Mutating an antibody Fv against sirohydrochlorin cobaltochelatase

A glutamine near the end of a helix marks this site on sirohydrochlorin cobaltochelatase from unclassified Candidatus Omnitrophota. Its amide can both donate and accept hydrogen bonds, and it shares its helix with a leucine, a serine and exposed glutamates.

The target sequence is MKRAVVLIGHGSHLTKADDAIGRVVYSLRKKEPDTVVEIAFLEIRSPNIPESIELVLSQGAEEVVLVPYFVQTGRHVVEDVPKIVSEAQAKHPGEKIRLAEYLGFDERIVSVVYDRIRKARER

The starting Fv is VH: EVQLVESGGGLVQPGGSLRLSCAASGFKSKNGLMHWVRQAPGKGLEWVGWIITKSGSTDYADSVKGRFTISADTSKNTAYLQMNSLRAEDTAVYYCARQQFNVFYWGQGTLVTVSS VL: DIQMTQSPSSLSASVGDRVTITCRASQDIFGMLAWYQQKPGKAPKLLIYSDDNLQSGVPSRFSGSGSGTDFTLTISSLQPEDFATYYCQQRLSRRFTFGQGTKVEIK

Computed backbone of the complex, before any changes:
Amino acid sequence: MKRAVVLIGHGSHLTKADDAIGRVVYSLRKKEPDTVVEIAFLEIRSPNIPESIELVLSQGAEEVVLVPYFVQTGRHVVEDVPKIVSEAQAKHPGEKIRLAEYLGFDERIVSVVYDRIRKARER
Amino acid sequence: EVQLVESGGGLVQPGGSLRLSCAASGFKSKNGLMHWVRQAPGKGLEWVGWIITKSGSTDYADSVKGRFTISADTSKNTAYLQMNSLRAEDTAVYYCARQQFNVFYWGQGTLVTVSS
Amino acid sequence: DIQMTQSPSSLSASVGDRVTITCRASQDIFGMLAWYQQKPGKAPKLLIYSDDNLQSGVPSRFSGSGSGTDFTLTISSLQPEDFATYYCQQRLSRRFTFGQGTKVEIK
């Protein structure tokens, strides 16, 4: 099965704003070399979510899973992204387009926070 | 089994126009992500642009933007490159390529020579 | 757009030599890099994608490595059929850019 994963970022004019999501994309590609992993943006940068879905489907994807790359909830998580993905699914009936939960809370995130506190104290 | 065949190349004068075709066969879907890539004699590869054939969405390299237009006719399984206001530096072998994930399927190329 | 710089522009080597070609991107491309081989009169042939994944049917003497902005294609034991020009391509942006090419000549 040809699978695609689309990580959803906010988008920014800043040239380095996407370094973190880009590193996650790279790591996912290494772990799953047969899966296409792409980035989509809500604002400012291309591709946006509808464009990214169309791009991966045009490349032969049989399943698309979108993952909102956000740790905090808000309008984007609750309303904007689900609405955009629902509308995209309506434009591609019969295609497997799935929206995963946003990153939100996970114990692994708490561990990252502790690591950052520790490193800050060590300088 | 899958095949891309470019056609329409030839000799054209500066300022002239030419339309290239890329006929696809053997692909599971007539819709796809199609690229044009060119190579000037003795030089490297230069991406020209792409089209998503289903929606007609395109993007172009700055060197050709405003002069070249990519289009597609999905009923004929064919993509096109319309080249206007041609210049000597547009002389190249033009390849079409279809992207399916990490794999690119390439045509054999068609030569365009822009010379007075 | 993302600029790709290859080094060297050409090289000569003997059959059996280890050959290394490098490619540098103008920004971090997160390993989204492909290597192509092109022989005269032919379309480019994909060798490696995602910096180190060997394309099906490509001999194991070809390998890729790198990180950040610096990437390397290695041919561990050069064969006569490896005479060709090699290109890197960044795939972070769909506005693809290629290195200028490295011509490998067999002595």

Structures and outcomes here are computed rather than measured, with each change in binding reflecting how a model rates that variant's predicted interface. Numbering is sequential along each chain. Antibody residues carry VH or VL, and all others belong to the target.

The glutamine, Q59, initially hydrogen-bonds to VH Q99 and lies against VH L33 and VH F101, while VL reaches the helix bearing Y26, R29 and K30. The starting Fv is the baseline until a better design replaces it.

Design 1 combines VH N31S and VL F30V, and predicted affinity increases. The valine gives up the phenylalanine's contacts with G22 and R23, keeps Y26, and adds a backbone hydrogen bond to R29. VH 31 only grazes S58 in either form, but VH L33 and VH F101 gain main-chain bonds to S58 and Q59, respectively. The Fv may sit better overall, though neither mutation can be credited alone. Both enter the baseline.

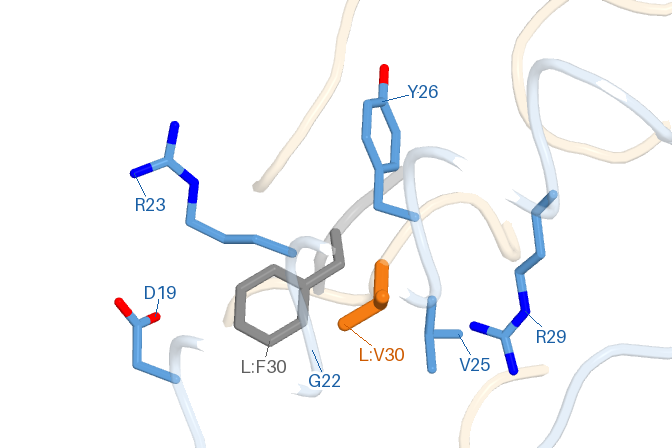
VL F30V is shown near Y26 and R29, with the old side chain gray, the new one orange and target residues blue. The close-ups each come from a single predicted structure, whose polar contacts are dashed; a bond that most other predictions lack is treated as absent in the text.

Design 2 introduces VL V30Y and VL Q55H, and predicted binding is weaker. The tyrosine extends beyond Y26 to G22 and R23 and hydrogen-bonds to D19, while VL 55 makes no lasting contact either way. However, VL D28 now approaches the like-charged D19, and VH L33 loses its packing against S58. These changes may outweigh the added contacts, and the baseline stands.

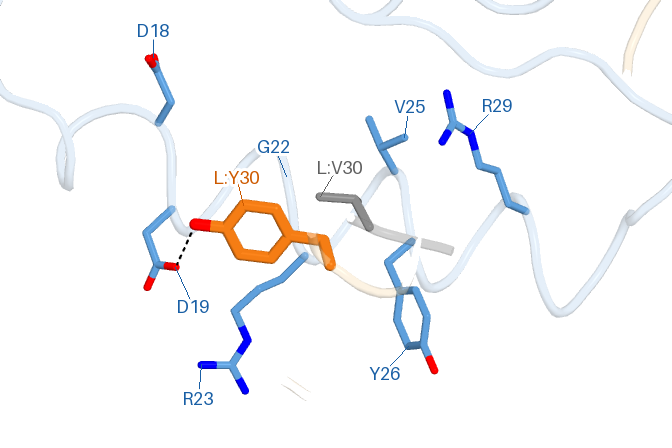
VL V30Y is shown with D19, G22, R23 and Y26.

With VH I52M, VH Q99G, VL G31K and VL N53G, design 3 shows a large decrease in predicted affinity. The model cannot place the Fv reliably, so only the old contacts offer clues. VH I52 rests against E54, L55 and S58, and glycines cannot reproduce the side-chain contacts of VH Q99 with Q59 or VL N53 with P33.

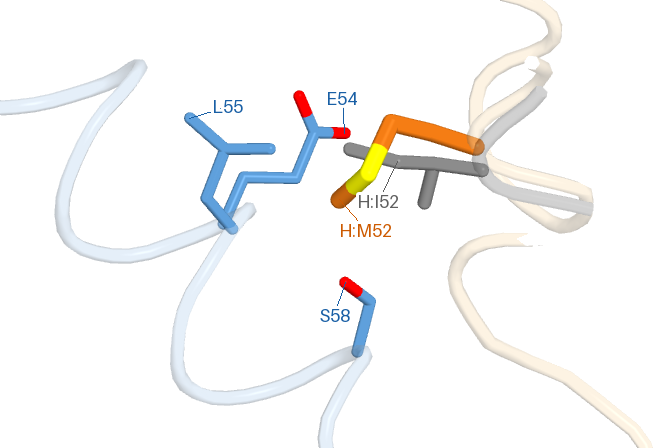
VH I52M is overlaid on the baseline pose beside E54, L55 and S58.

Design 4 carries VH G32N, VH Q100K, VH F101D and VL V30A. Predicted binding is far weaker, and no dependable complex emerges. In the baseline, VH F101 nestles among K2, R3, V36, Q59 and A61. Burying a carboxylate near V36 could be costly, although the other mutations may contribute.

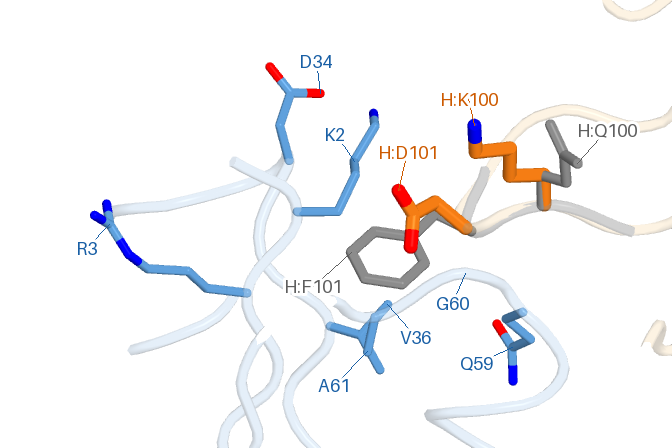
VH F101D and VH Q100K are overlaid on the baseline pose near K2, V36 and Q59.

Pairing VH L33H with VH Q99S in design 5 sharply decreases predicted affinity and leaves the binding orientation uncertain. Both original residues contact Q59. Serine is probably too short to preserve the hydrogen bond, and histidine may fit the leucine's space poorly.

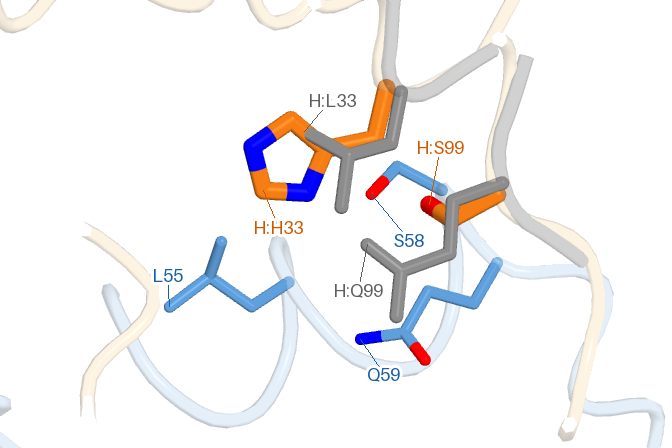
VH L33H and VH Q99S are overlaid on the baseline pose by L55, S58 and Q59.

Design 6 makes the reversion VH S31N together with VH S57R, and predicted binding is stronger. Where the serine only brushes E54, the arginine forms a salt bridge with it and lies along E51. VH N31 has no persistent contact, so charge pairing is the likelier explanation, even though VL R94 loses its salt bridge to E38. This design becomes the baseline.

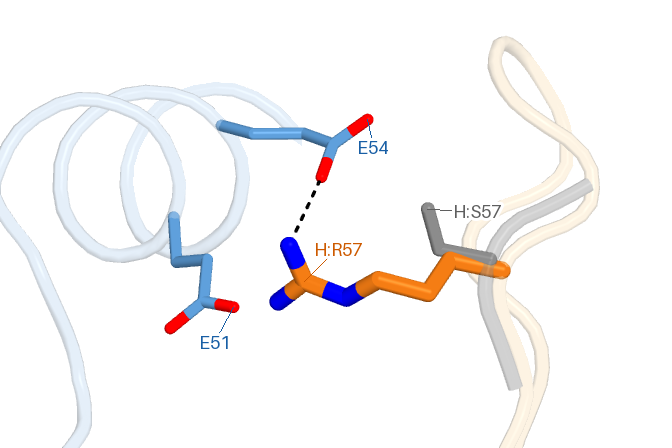
VH S57R is shown with E51 and E54.

In design 7, VH Q99E, VH F101Q, VH N102Y and VL Y49D make predicted binding much weaker. The Fv shifts, with VH Q101 bonding to K2 and VH Y102 to R29 and the V37 backbone. These apparently fail to compensate for what disappears: the VH 99 bond to Q59, the VL 49 bond to D34, and the hold of VH L33 on S58 and Q59.

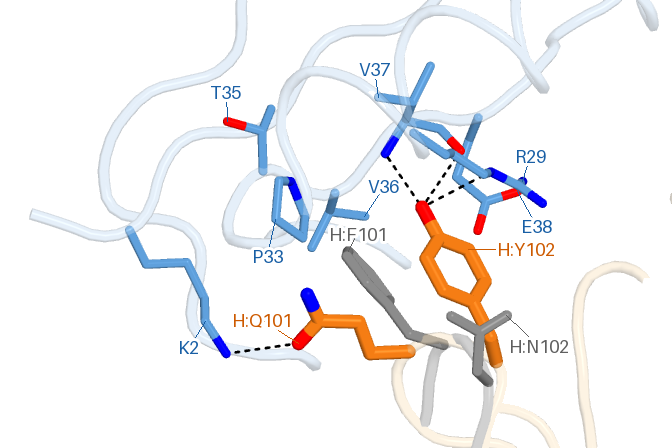
VH F101Q and VH N102Y appear near K2, R29 and V36, with the baseline overlaid on the new pose.

Design 8 contains VH L33F and VH S55Y, and predicted affinity decreases. The tyrosine trades the serine's hydrogen bond to E54 for one to H92. The phenylalanine retains L55 and Q59 but loses its packing and main-chain bond with S58, while VH I52 loses E54 and S58. Bulky rings may prevent a close fit to this helix.

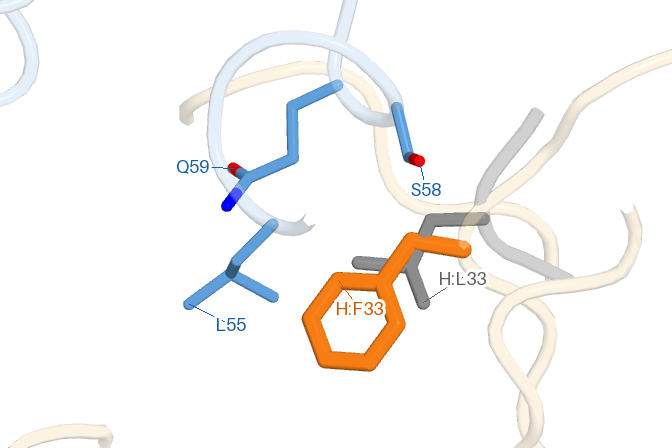
VH L33F is shown beside L55, S58 and Q59.

VH L33M and VH R57K give design 9 weaker predicted binding. Lysine preserves the E54 salt bridge but not the E51 contact. Methionine no longer touches Q59, and VH Q99 loses its hydrogen bond there. Conserving charge and hydrophobicity seems insufficient when the shapes change.

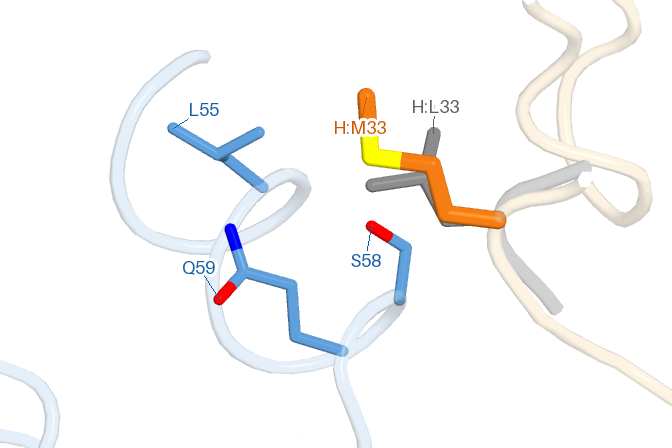
VH L33M is shown with L55, S58 and Q59.

Design 10 brings together VH Q100T, VH F101A, VL Y49F and VL D51Y, and predicted affinity decreases greatly. Alanine keeps only V36 among the ring's packing partners, and VL F49 lacks the hydroxyl to bond with D34. VH T100 meets K2 and VL Y51 meets Y26, but the Fv moves and the bond from VH Q99 to Q59 breaks. The new packing is presumably a poor exchange.

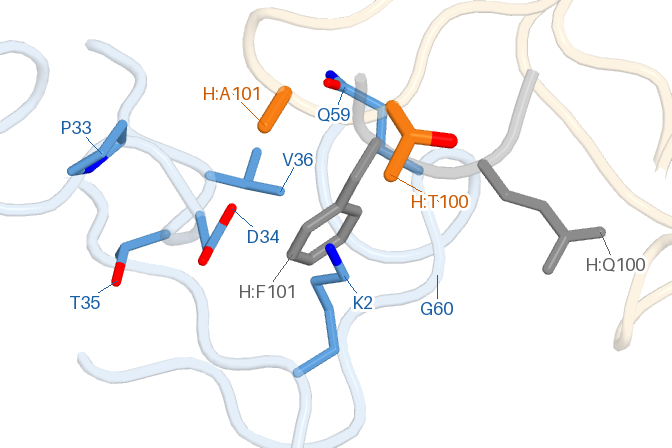
VH F101A and VH Q100T appear with K2, V36 and Q59.

Design 11 combines VH F101N, VL V30Y, VL L92Q and VL R94Y, and predicted affinity increases. The asparagine stays against V36 and hydrogen-bonds to the D34 backbone. VL Q92 turns a glancing contact with R29 into a hydrogen bond. VL Y94 retains the arginine's contact with L55 and adds bonds to E38 and Q59, while VL Y30 covers G22 as well as Y26. This polar network plausibly explains the gain, but no mutation is isolated, and VL V30Y also occurs in the weaker design 2. All four pass into the baseline.

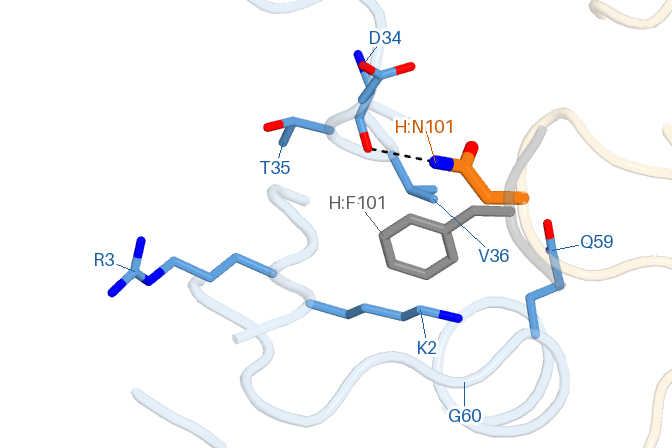
VH F101N is shown near D34, V36 and Q59.

For design 12, with VH I52V, VL Y30L, VL D51N and VL Y94V, predicted binding is far weaker. In a shifted complex, VH V52 loses L55 and VL L30 exchanges Y26 for V25. VL N51 forfeits the aspartate's salt bridge to K30, and VL V94 cannot bond to E38 or Q59. The damage is probably cumulative.

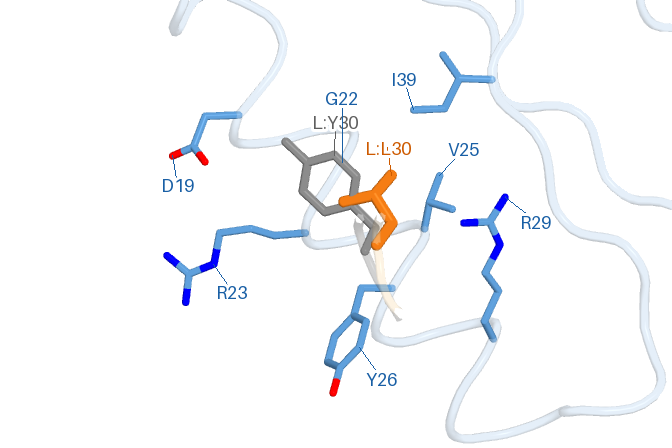
VL Y30L appears among G22, V25, Y26 and R29.

Design 13 makes VH L33T and VH I52N, and predicted affinity decreases steeply, with no trustworthy placement of the Fv. Both original side chains cover L55 and S58, so polar replacements probably break up a small hydrophobic cluster.

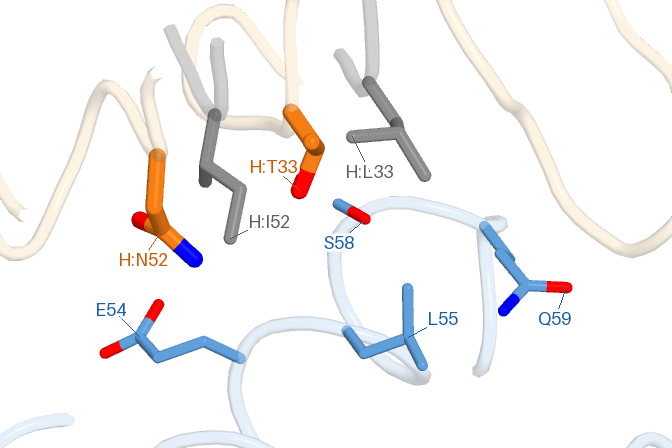
VH I52N and VH L33T are shown with E54, L55, S58 and Q59.

VL Y49I and VL Y94H leave design 14 with weaker predicted binding. Isoleucine loses the hydrogen bond to D34, and histidine keeps L55 without bonding to E38 or Q59. The reach of a tyrosine hydroxyl seems useful at one or both positions.

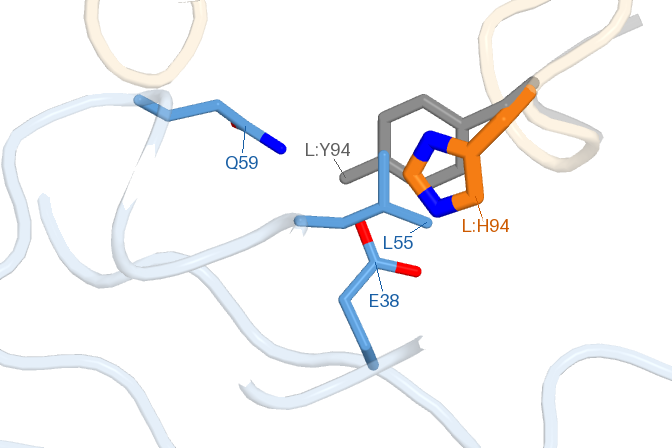
VL Y94H is shown beside E38, L55 and Q59.

In design 15, VH W50E and VL D51Q make predicted binding much weaker, and the model finds no convincing arrangement. Glutamate replaces a ring that covers L55, plausibly bringing negative charge near an acidic helix. Neutral glutamine cannot maintain the salt bridge to K30.

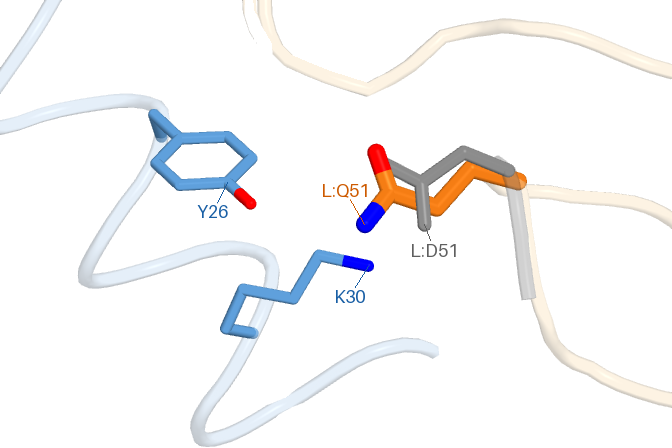
VL D51Q is overlaid on the baseline pose near Y26 and K30.

Design 16 pairs VH R57V with VL G31N, and predicted affinity decreases sharply. Valine abandons the salt bridges that the baseline arginine makes with E51 and E54. The asparagine presses against Y26, which glycine only skims, and the Fv shifts, losing VL hydrogen bonds to R29, K30 and D34. Lost charge pairing, added bulk or both could be responsible.

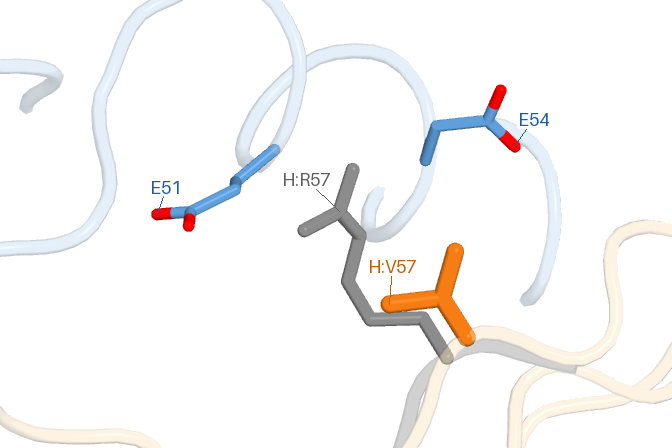
VH R57V is shown with E51 and E54.

The best overall is design 11, whose predicted binding is far stronger than that of the starting Fv. Its net mutations are VH S57R, VH F101N, VL F30Y, VL L92Q and VL R94Y.

Its sequence is VH: EVQLVESGGGLVQPGGSLRLSCAASGFKSKNGLMHWVRQAPGKGLEWVGWIITKSGRTDYADSVKGRFTISADTSKNTAYLQMNSLRAEDTAVYYCARQQNNVFYWGQGTLVTVSS VL: DIQMTQSPSSLSASVGDRVTITCRASQDIYGMLAWYQQKPGKAPKLLIYSDDNLQSGVPSRFSGSGSGTDFTLTISSLQPEDFATYYCQQRQSYRFTFGQGTKVEIK

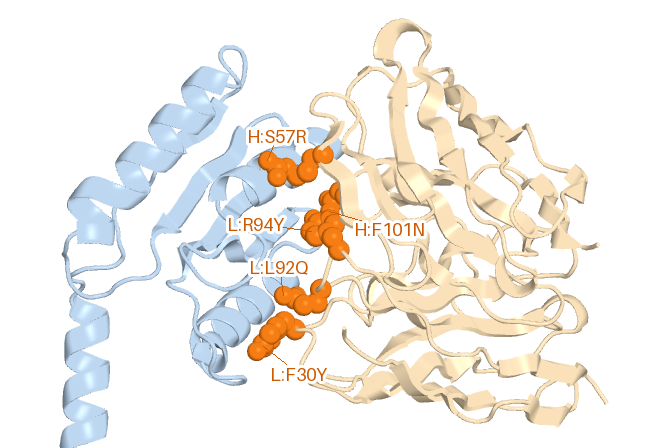
The final complex has the target in pale blue, the Fv in pale orange, and side chains that differ from the start as orange spheres.

The predictions favor a binder that fits closely against the helix from E51 to Q59, although grouped mutations make each individual preference an inference. VH L33, VH W50 and VH I52 supply hydrophobic cover around L55, VH R57 pairs with the glutamates, and VH Q99 and VL Y94 hydrogen-bond to Q59. Beside V36, VH 101 accommodates phenylalanine or, in the final combination, asparagine.

Across the rest of the site, the predictions favor tyrosine at VL 49 for D34, glutamine at VL 92 for R29, aspartate at VL 51 for K30, and valine or tyrosine at VL 30 for Y26, depending on context. They disfavor aromatic or polar replacements for VH L33, acidic residues at VH 50 or VH 101, and combinations that add contacts elsewhere at the expense of the hydrogen bonds to Q59.